The surface this antibody Fv covers is mostly helical, with a small contribution from a strand, and it mixes hydrophobic side chains with polar and charged ones. It belongs to a type II toxin-antitoxin system mRNA interferase toxin of the RelE/StbE family, from Alphaproteobacteria, possibly just one domain of the protein.

Target: MRLVWTAPALRDLRSAQVWIAADRPKAAATQVVRILESATGLVAFPDQGRVGRRPGTREMVVPRTPFVIAYRVSEDRIEVLRVMHGAQRWPDGL

Starting design: VH: QVQLQESGPGLVKPSETLSLTCTVSGGSISDHSWSWVRQPPGKGLEWIGYIEDSGLTVYNPSLKSRLTISVDMSKSQFSLTLSSATAADTAVYYCARLSFAGLSYSMDYWGQGTLVTVSS VL: DIVMTQSPLSLPVTPGEPASISCRSSQSLKNIFGNNALAWYLQKPGQSPQLLIYLASNRFSGVPDRFSGSGSGTDFTLKISRVEAEDVGVYYCMQDTGLTITFGQGTRLEIK

The predicted pose of the binder on its target:
């Protein structure tokens, strides 16, 4: 089982880094590492997230950050779909 | 296939607002992020800022207080305004498409550039 | 801000000979995903810049294989194995590690 980052998820990750780093560059690096580690952990425990807001998705809170990983599990891969700040919502139409 | 074309006034008076538009054709404006870059005559490239498809803007700190970048999806255009223009803002202005890989942007397609002169 | 310093600033080259351009950054360009966030551009006389190399070593589509990029961290090199007349122009390195984007000051490559 492999971990795949969708283009929107990679952009979310970059935007999270940029948002935090405006005031606290070191905190931004730490939180992005936590997001990456949490996503990597999905390979071992794909069902650890809750049932997501969208059909066929799951969501996992990244510990000690305000971020949530939205993902989908298939037989051969885990797709990271979005990385959302707690105040943000899923875009319509996805 | 994607093409970018800058447009706007070539002459701007000091203290007035510099305004440019980039028209995107041959591709979807909503699928990418878009950047402005300028080059004073005979000098190097200076990044101005970019706008992501989400609407997130990131600006060069030296320009941030005077700068607005926006997108109009219905016209397939993105725009730059730079208030309180001075002679230091005289440059060729380029728009460019951002390509994202490995948590980094690069500018894979550029417009032809348009000279803006700030002079009375 | 990350300062990008290129050397040499002027590079006269005999056609058919190799050329090498250095770019140094004031901070590591290795981002948190492990990639070197450096790109190279060529601006030919009277033209817009064009992308040559991204992520330090990847050639952009359509770029001849005589162009290669290498380096890691703070030290990067663009090499041209055999310079051709069409390679004349100003070469810029650019960084994007996630805060701001900055360019080097440029290296003018000329045929002597």
């Amino acid at each position: 089982m492999r971990l795949v980052w969708t283009a929107p998820a990679l952009r979310d990750l970059r935007s999270a880094q940029v948002w935090i780093a405006a005031d606290r560059p070191k905190a931004a690096a730490t939180q992005v590492v936590r997001i990456l580690e949490s996503a990597t952990g999905l390979v071992a425990f794909p069902d650890q997230g809750r049932v997501g807001r969208r059909p066929g998705t799951r969501e996992m809170v990244v510990p000690r950050t305000p971020f949530v990983i939205a993902y989908r599990v298939s037989e051969d891969r885990i797709e990271v779909l979005r990385v959302m700040h707690g105040a943000q919502r899923w875009p319509d139409g996805l | 296939q994607v093409q970018l074309q800058e447009s706007g006034p070539g002459l701007v008076k000091p203290s007035e607002t510099l305004s440019l538009t980039c028209t995107v054709s041959g591709g979807s404006i909503s699928d990418h992020s878009w950047s402005w870059v300028r080059q004073p005559p005979g000098k190097g490239l200076e990044w101005i800022g970019y706008i992501e498809d989400s609407g997130l803007t990131v600006y060069n700190p030296s320009l941030k207080s005077r700068l607005t970048i926006s997108v109009d999806m219905s016209k397939s255009q993105f725009s730059l305004t730079l208030s309180s223009a001075t002679a230091a803002d005289t440059a060729v202005y380029y728009c460019a498409r951002l390509s994202f890989a490995g948590l980094s942007y690069s500018m894979d397609y550029w417009g032809q550039g348009t000279l803006v002169t700030v002079s009375s | 801000d990350i300062v990008m310093t290129q050397s040499p600033l002027s590079l006269p080259v005999t056609p058919g000979e190799p050329a090498s351009i250095s770019c140094r950054s004031s901070q590591s360009l290795k981002n948190i995903f492990g990639n070197n966030a450096l790109a190279w551009y060529l601006q030919k006389p009277g033209q817009s810049p064009q992308l040559l190399i991204y992520l330090a070593s990847n050639r952009f589509s359509g770029v001849p294989d005589r162009f290669s990029g290498s380096g890691s961290g703070t030290d990067f090199t663009l090499k041209i194995s055999r310079v051709e007349a069409e390679d004349v122009g100003v070469y810029y390195c650019m960084q994007d590690t996630g805060l701001t984007i900055t360019f080097g000051q440029g290296t003018r490559l000329e045929i002597k």

All structures and binding effects here are computed from a model of the interface, not measured. Binder residues are labelled heavy or light and numbered sequentially along each chain, while unlabelled residues belong to the target. Each trial makes a swap in the best design so far, the incumbent.

Trial 1 is heavy D31R, in CDR-H1. The starting design cannot be placed reliably on the target, so the aspartate has no assignable partners. The swap is predicted to improve binding, and this variant becomes the incumbent. The arginine only grazes R11, a residue of like charge, so its contacts do not explain the gain.

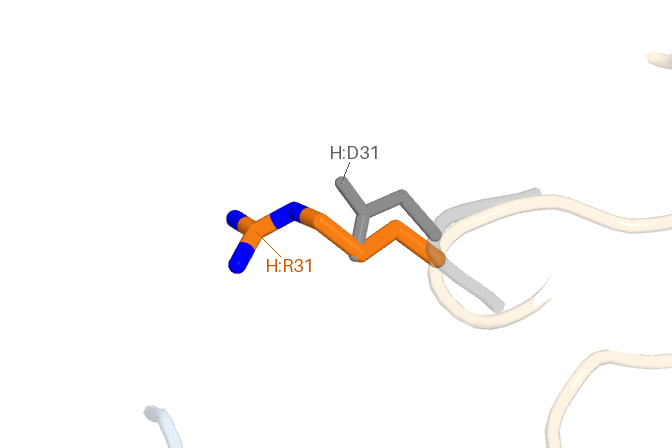
Heavy D31R, with the old binder overlaid on the new pose and no target residue near enough to draw; close-ups show old side chains in gray, new ones in orange and target residues in blue. Each close-up shows one of several predicted models, with close polar atoms joined by dashes; the text counts only contacts that most of the models share.

Trial 2, heavy V58I, enlarges a CDR-H2 valine that rests against V18. Predicted binding is essentially unchanged, so valine stays. The isoleucine finds no consistent partner, and heavy E52 and heavy L56 lose contacts, but light L99 reaches V18, which may compensate.

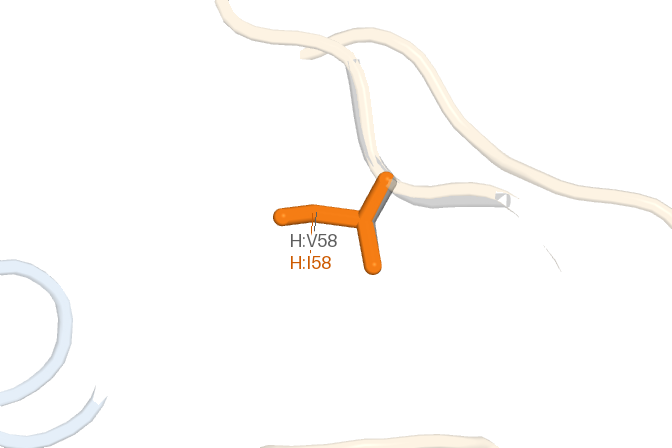
Heavy V58I, with the old binder overlaid on the new pose and no target residue in range.

In trial 3, heavy Y105R replaces a CDR-H3 tyrosine lying against R14. The variant is expected to be a much weaker binder, and it has no dependable pose. An aromatic ring is a good neighbor for arginine, whereas a second positive charge probably repels it.

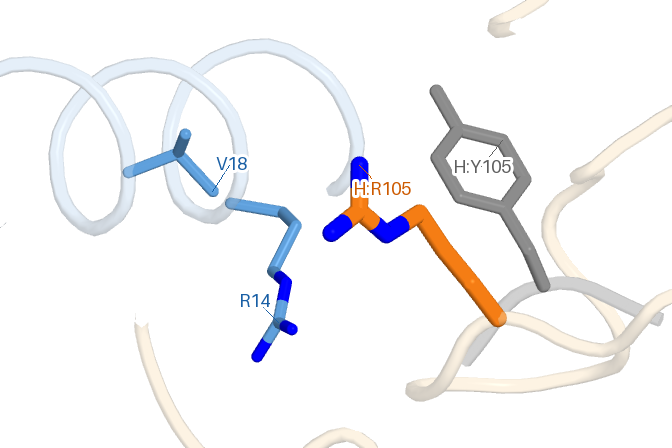
Heavy Y105R, shown with target R14 and V18.

Trial 4 moves next door with heavy S104R, where the serine just brushes R14. This is predicted to weaken binding. The pose again becomes uncertain, plausibly because a bulky cation is unwelcome so near R14.

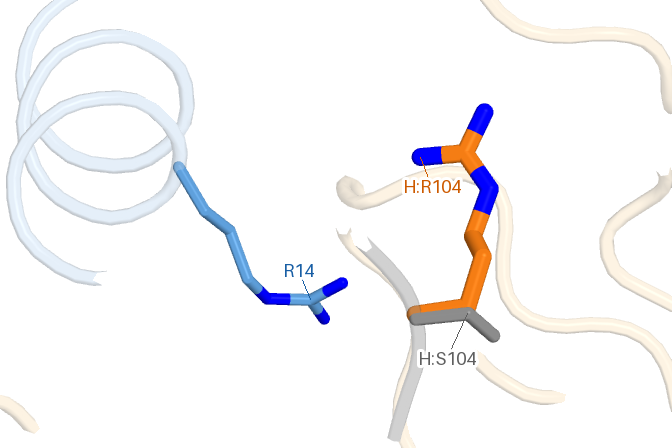
Heavy S104R, shown with target R14.

Trial 5, heavy Y50G, removes a CDR-H2 side chain that hydrogen-bonds to R14. The variant is predicted to bind about as well, and the incumbent stands. Glycine makes no lasting contact and heavy L56 leaves V18, so the tyrosine's hydrogen bond appears dispensable.

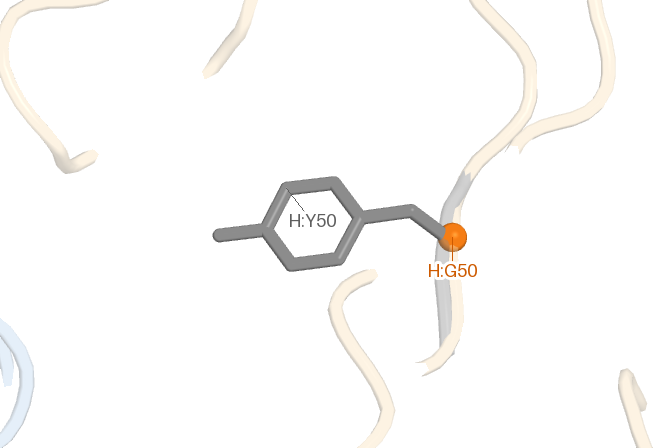
Heavy Y50G, with the old binder overlaid on the new pose and no target residue in range.

Trial 6 returns to the valine against V18 with heavy V58E. The swap is predicted to impair binding, and no reliable pose emerges. Since isoleucine is tolerated here, the likely problem is a charge beside a hydrophobic patch.

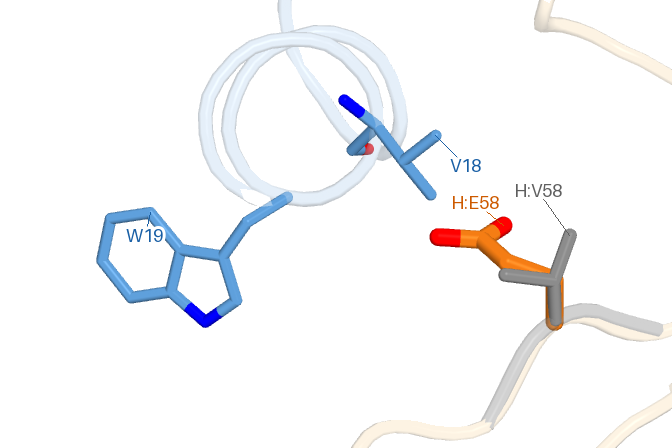
Heavy V58E, overlaid on the earlier design's pose, with target V18 and W19.

Trial 7 is heavy L103A, in CDR-H3. The leucine touches L10, and its backbone hydrogen-bonds to R14. Binding is predicted to hold level, so leucine is retained. Alanine keeps the backbone bond, although the L10 contact goes and light I32 parts from L36. The main chain seems to matter more here than the side chain.

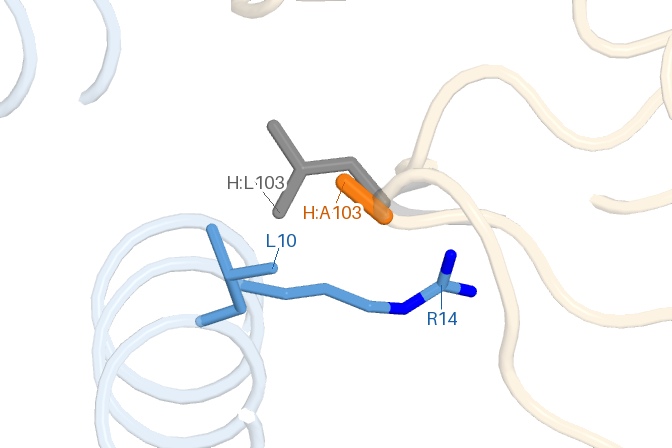
Heavy L103A, shown with target L10 and R14.

In trial 8, light G98F puts a ring on a CDR-L3 glycine that skims R14 and V18. The swap is predicted to boost binding and is carried forward. The phenylalanine itself has no stable contact, but heavy E52 gains a salt bridge to R14, and both heavy L103 and light L99 settle against that arginine, with heavy L103 leaving L10. The benefit may be indirect, through the shape of the loop.

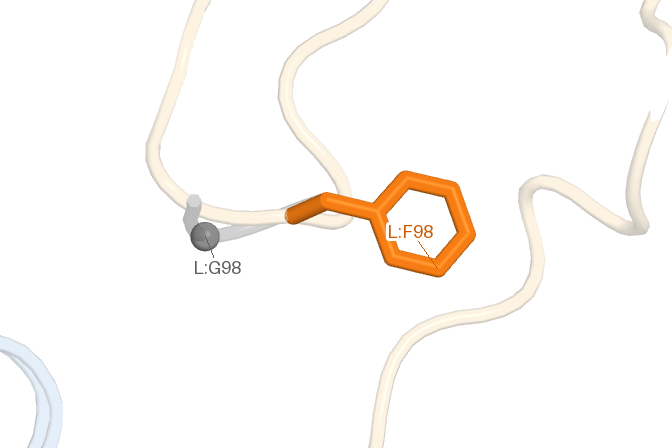
Light G98F, with the old binder overlaid on the new pose and no target residue in range.

Trial 9, heavy F100Y, adds a hydroxyl to a CDR-H3 ring nestled against L10, R11 and R14. The variant is predicted to bind more weakly. Tyrosine keeps those contacts and hydrogen-bonds to the backbone of L10, but heavy L103 no longer rests on R14. Accommodating the hydroxyl may cost more than its bond repays.

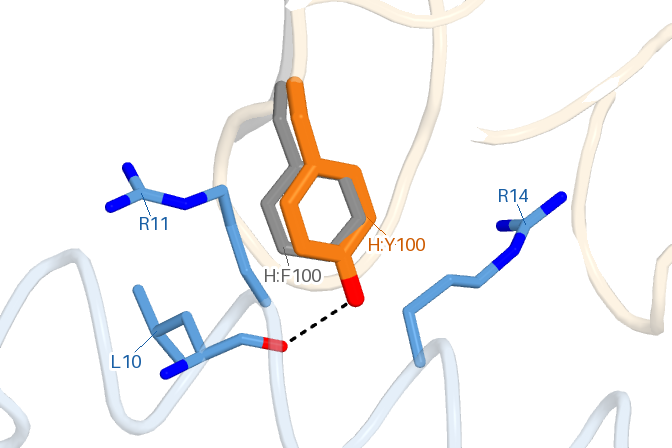
Heavy F100Y, shown with target L10, R11 and R14.

Trial 10 is heavy S54E, at a CDR-H2 serine in glancing contact with S15. It is predicted to diminish binding. The glutamate finds no steady partner, and light L99 loses R14. An acid without a counter-charge may bring only a cost, even on an arginine-bearing surface.

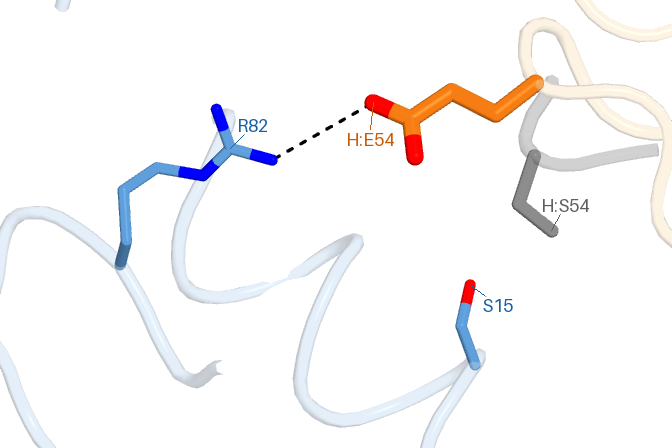
Heavy S54E, shown with target S15 and R82.

In trial 11, light D96T replaces a CDR-L3 aspartate that forms a salt bridge with R14. The change is predicted to weaken binding sharply, leaving no trustworthy pose. Threonine cannot balance the arginine's charge, which suggests that this salt bridge anchors the complex.

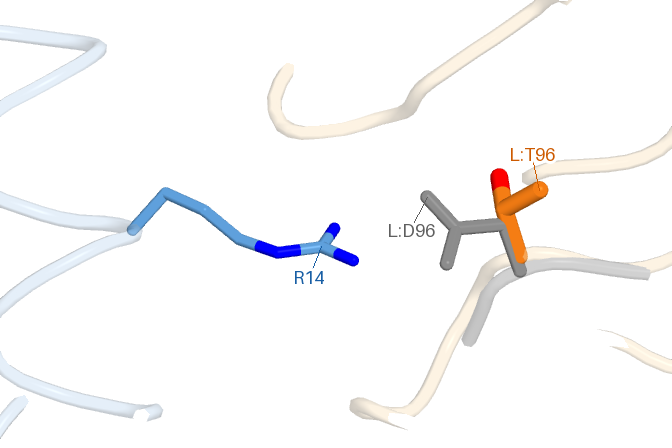
Light D96T, overlaid on the earlier design's pose, with target R14.

Trial 12, heavy Y50R, revisits the tyrosine hydrogen-bonded to R14. A weaker binder is expected. The new arginine sits close to R14, and the heavy E52 salt bridge disappears. Light L99 trades R14 and Q17 for A21, while light F98 picks up those two residues. Because glycine was tolerated at this position, repulsion is a likelier cause than the missing tyrosine.

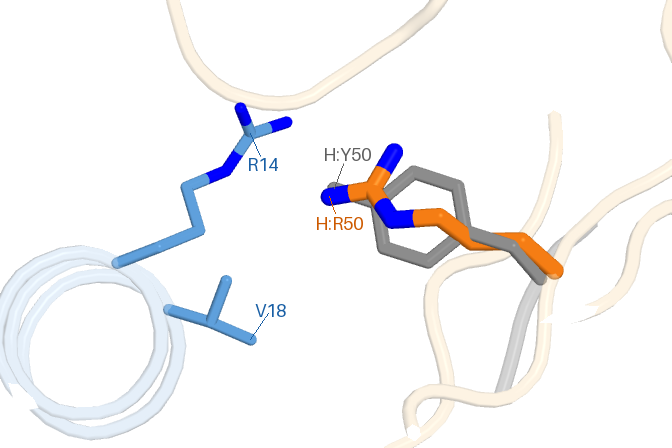
Heavy Y50R, shown with target R14 and V18.

Trial 13 is heavy D53P, at a CDR-H2 aspartate salt-bridged to R11. Predicted binding hardly moves, and the aspartate stays. Proline has no persistent contact, so this charge pair seems to contribute far less than the one between light D96 and R14.

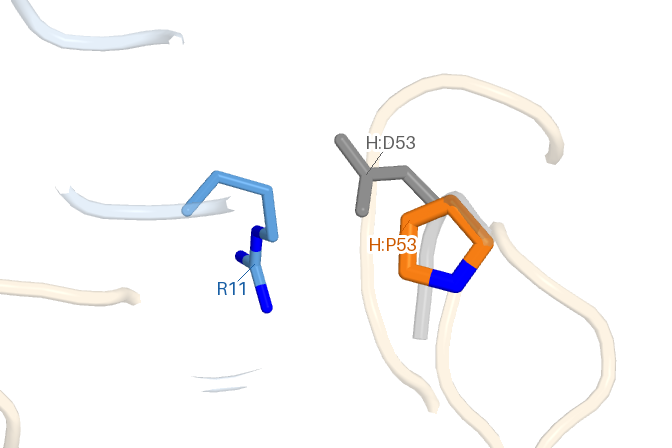
Heavy D53P, shown with target R11.

Trial 14, light L99V, shortens a CDR-L3 leucine touching R14, Q17 and V18. The variant is predicted to bind more tightly and takes over as incumbent. Valine lies against Q17, V18 and A21, and the backbone of light F98 gains a hydrogen bond to R14, although the heavy E52 salt bridge is lost. The smaller side chain probably lets the loop sit closer to the helix.

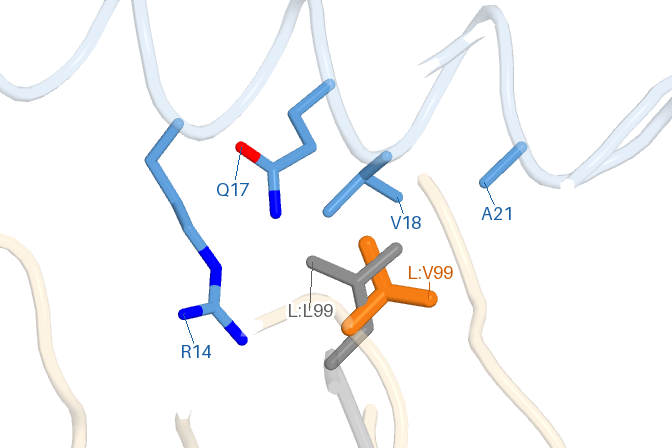
Light L99V, shown with target R14, Q17, V18 and A21.

In trial 15, light F98Y alters a residue whose backbone now hydrogen-bonds to R14 and Q17. No real change in binding is predicted, so phenylalanine remains. Tyrosine keeps the bond to R14 but not the one to Q17, and either ring appears to serve.

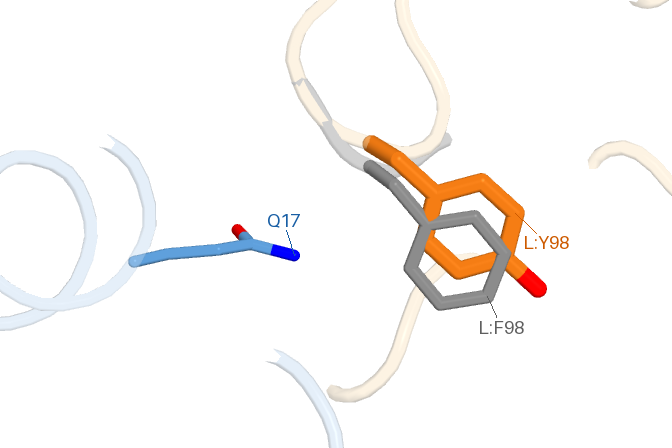
Light F98Y, shown with target Q17.

Trial 16, light F98G, restores glycine at that same position, bonded through its backbone to R14 and Q17. The reversal is predicted to impair binding severely. Glycine only skirts R14, Q17 and V18. Light V99 loses Q17 and V18, and heavy L56 loses W19, though heavy L103 regains L10. Glycine has the backbone atoms for those bonds, so a residue with a ring presumably helps hold them in position.

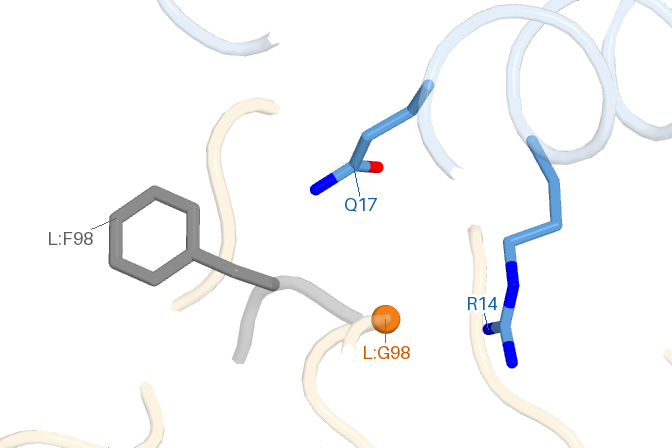
Light F98G, shown with target R14 and Q17.

Trial 17 is light I32L, at a CDR-L1 isoleucine in contact with target V32 and L36. The swap is predicted to strengthen binding and joins the incumbent. Leucine meets A29 and V32, and the salt bridge from heavy E52 to R14 returns. The two side chains are isomers, so the gain probably comes from a branching pattern that fits this hydrophobic patch better.

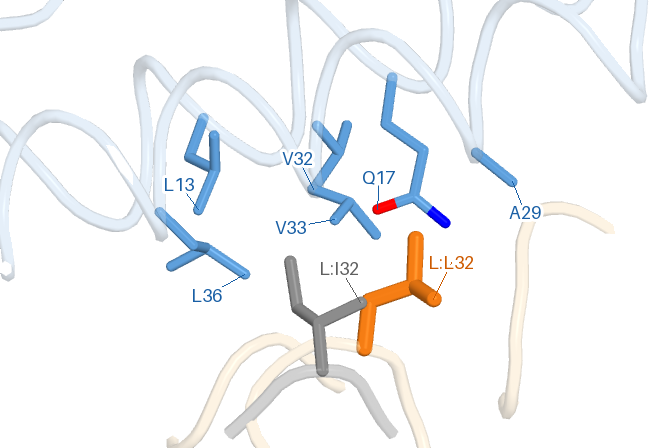
Light I32L, shown with target L13, Q17, A29, V32, V33 and L36.

In trial 18, heavy L103P replaces a leucine that now touches L13 and R14 and bonds to R14 through its backbone. The variant is expected to be a far weaker binder. Proline touches only L10, and the backbone bond is gone. Light L32 loses A29 and light F98 loses Q17, while light F33 gains L13. Alanine kept the bond and was tolerated, so proline's ring likely distorts the loop.

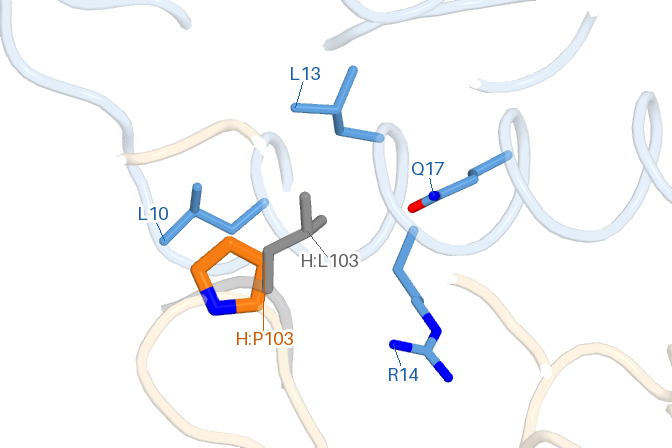
Heavy L103P, shown with target L10, L13, R14 and Q17.

The best design overall carries heavy D31R + light G98F + light L99V + light I32L. It is predicted to bind much more tightly than the start, and its modelled interface is well defined.

Final design: VH: QVQLQESGPGLVKPSETLSLTCTVSGGSISRHSWSWVRQPPGKGLEWIGYIEDSGLTVYNPSLKSRLTISVDMSKSQFSLTLSSATAADTAVYYCARLSFAGLSYSMDYWGQGTLVTVSS VL: DIVMTQSPLSLPVTPGEPASISCRSSQSLKNLFGNNALAWYLQKPGQSPQLLIYLASNRFSGVPDRFSGSGSGTDFTLKISRVEAEDVGVYYCMQDTFVTITFGQGTRLEIK

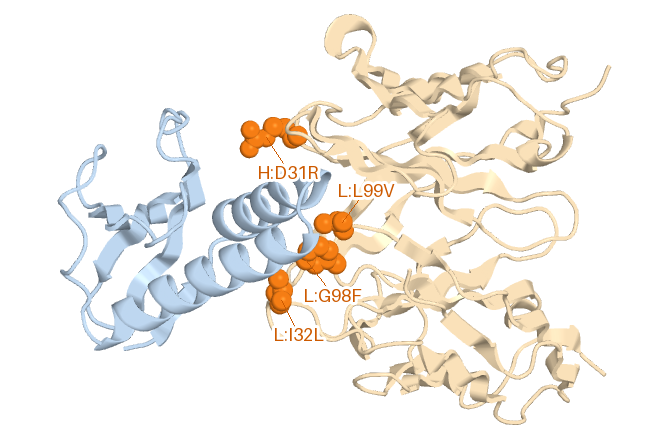
The final complex, with the target in pale blue, the binder in pale orange and side chains that differ from the start as orange spheres.

The predictions favor a binder built around target R14. Light D96 supplies an acid worth preserving, heavy F100 and heavy Y105 provide aromatic neighbors, and heavy L103 and light F98 offer backbone hydrogen bonds. Heavy E52 and heavy Y50 add polar contacts, though the tyrosine looks optional.

Around that center, the predictions favor well-fitted hydrophobic side chains: an aromatic ring at light 98 by Q17, A21, A28 and A29, valine at light 99 by V18, and leucine at light 32 by A29 and V32. Heavy L56 and heavy V58 also cover V18, and light F33 meets W5, L10 and L36. Arginine is preferred to aspartate at heavy 31, for reasons the contacts leave open.

They disfavor arginine near R14 at heavy 50, 104 or 105, glutamate at heavy 54 or 58, and a hydroxyl on heavy F100. Glycine at light 98 and proline at heavy 103 are also best avoided, probably because this target needs both loops to present their backbones in a particular shape.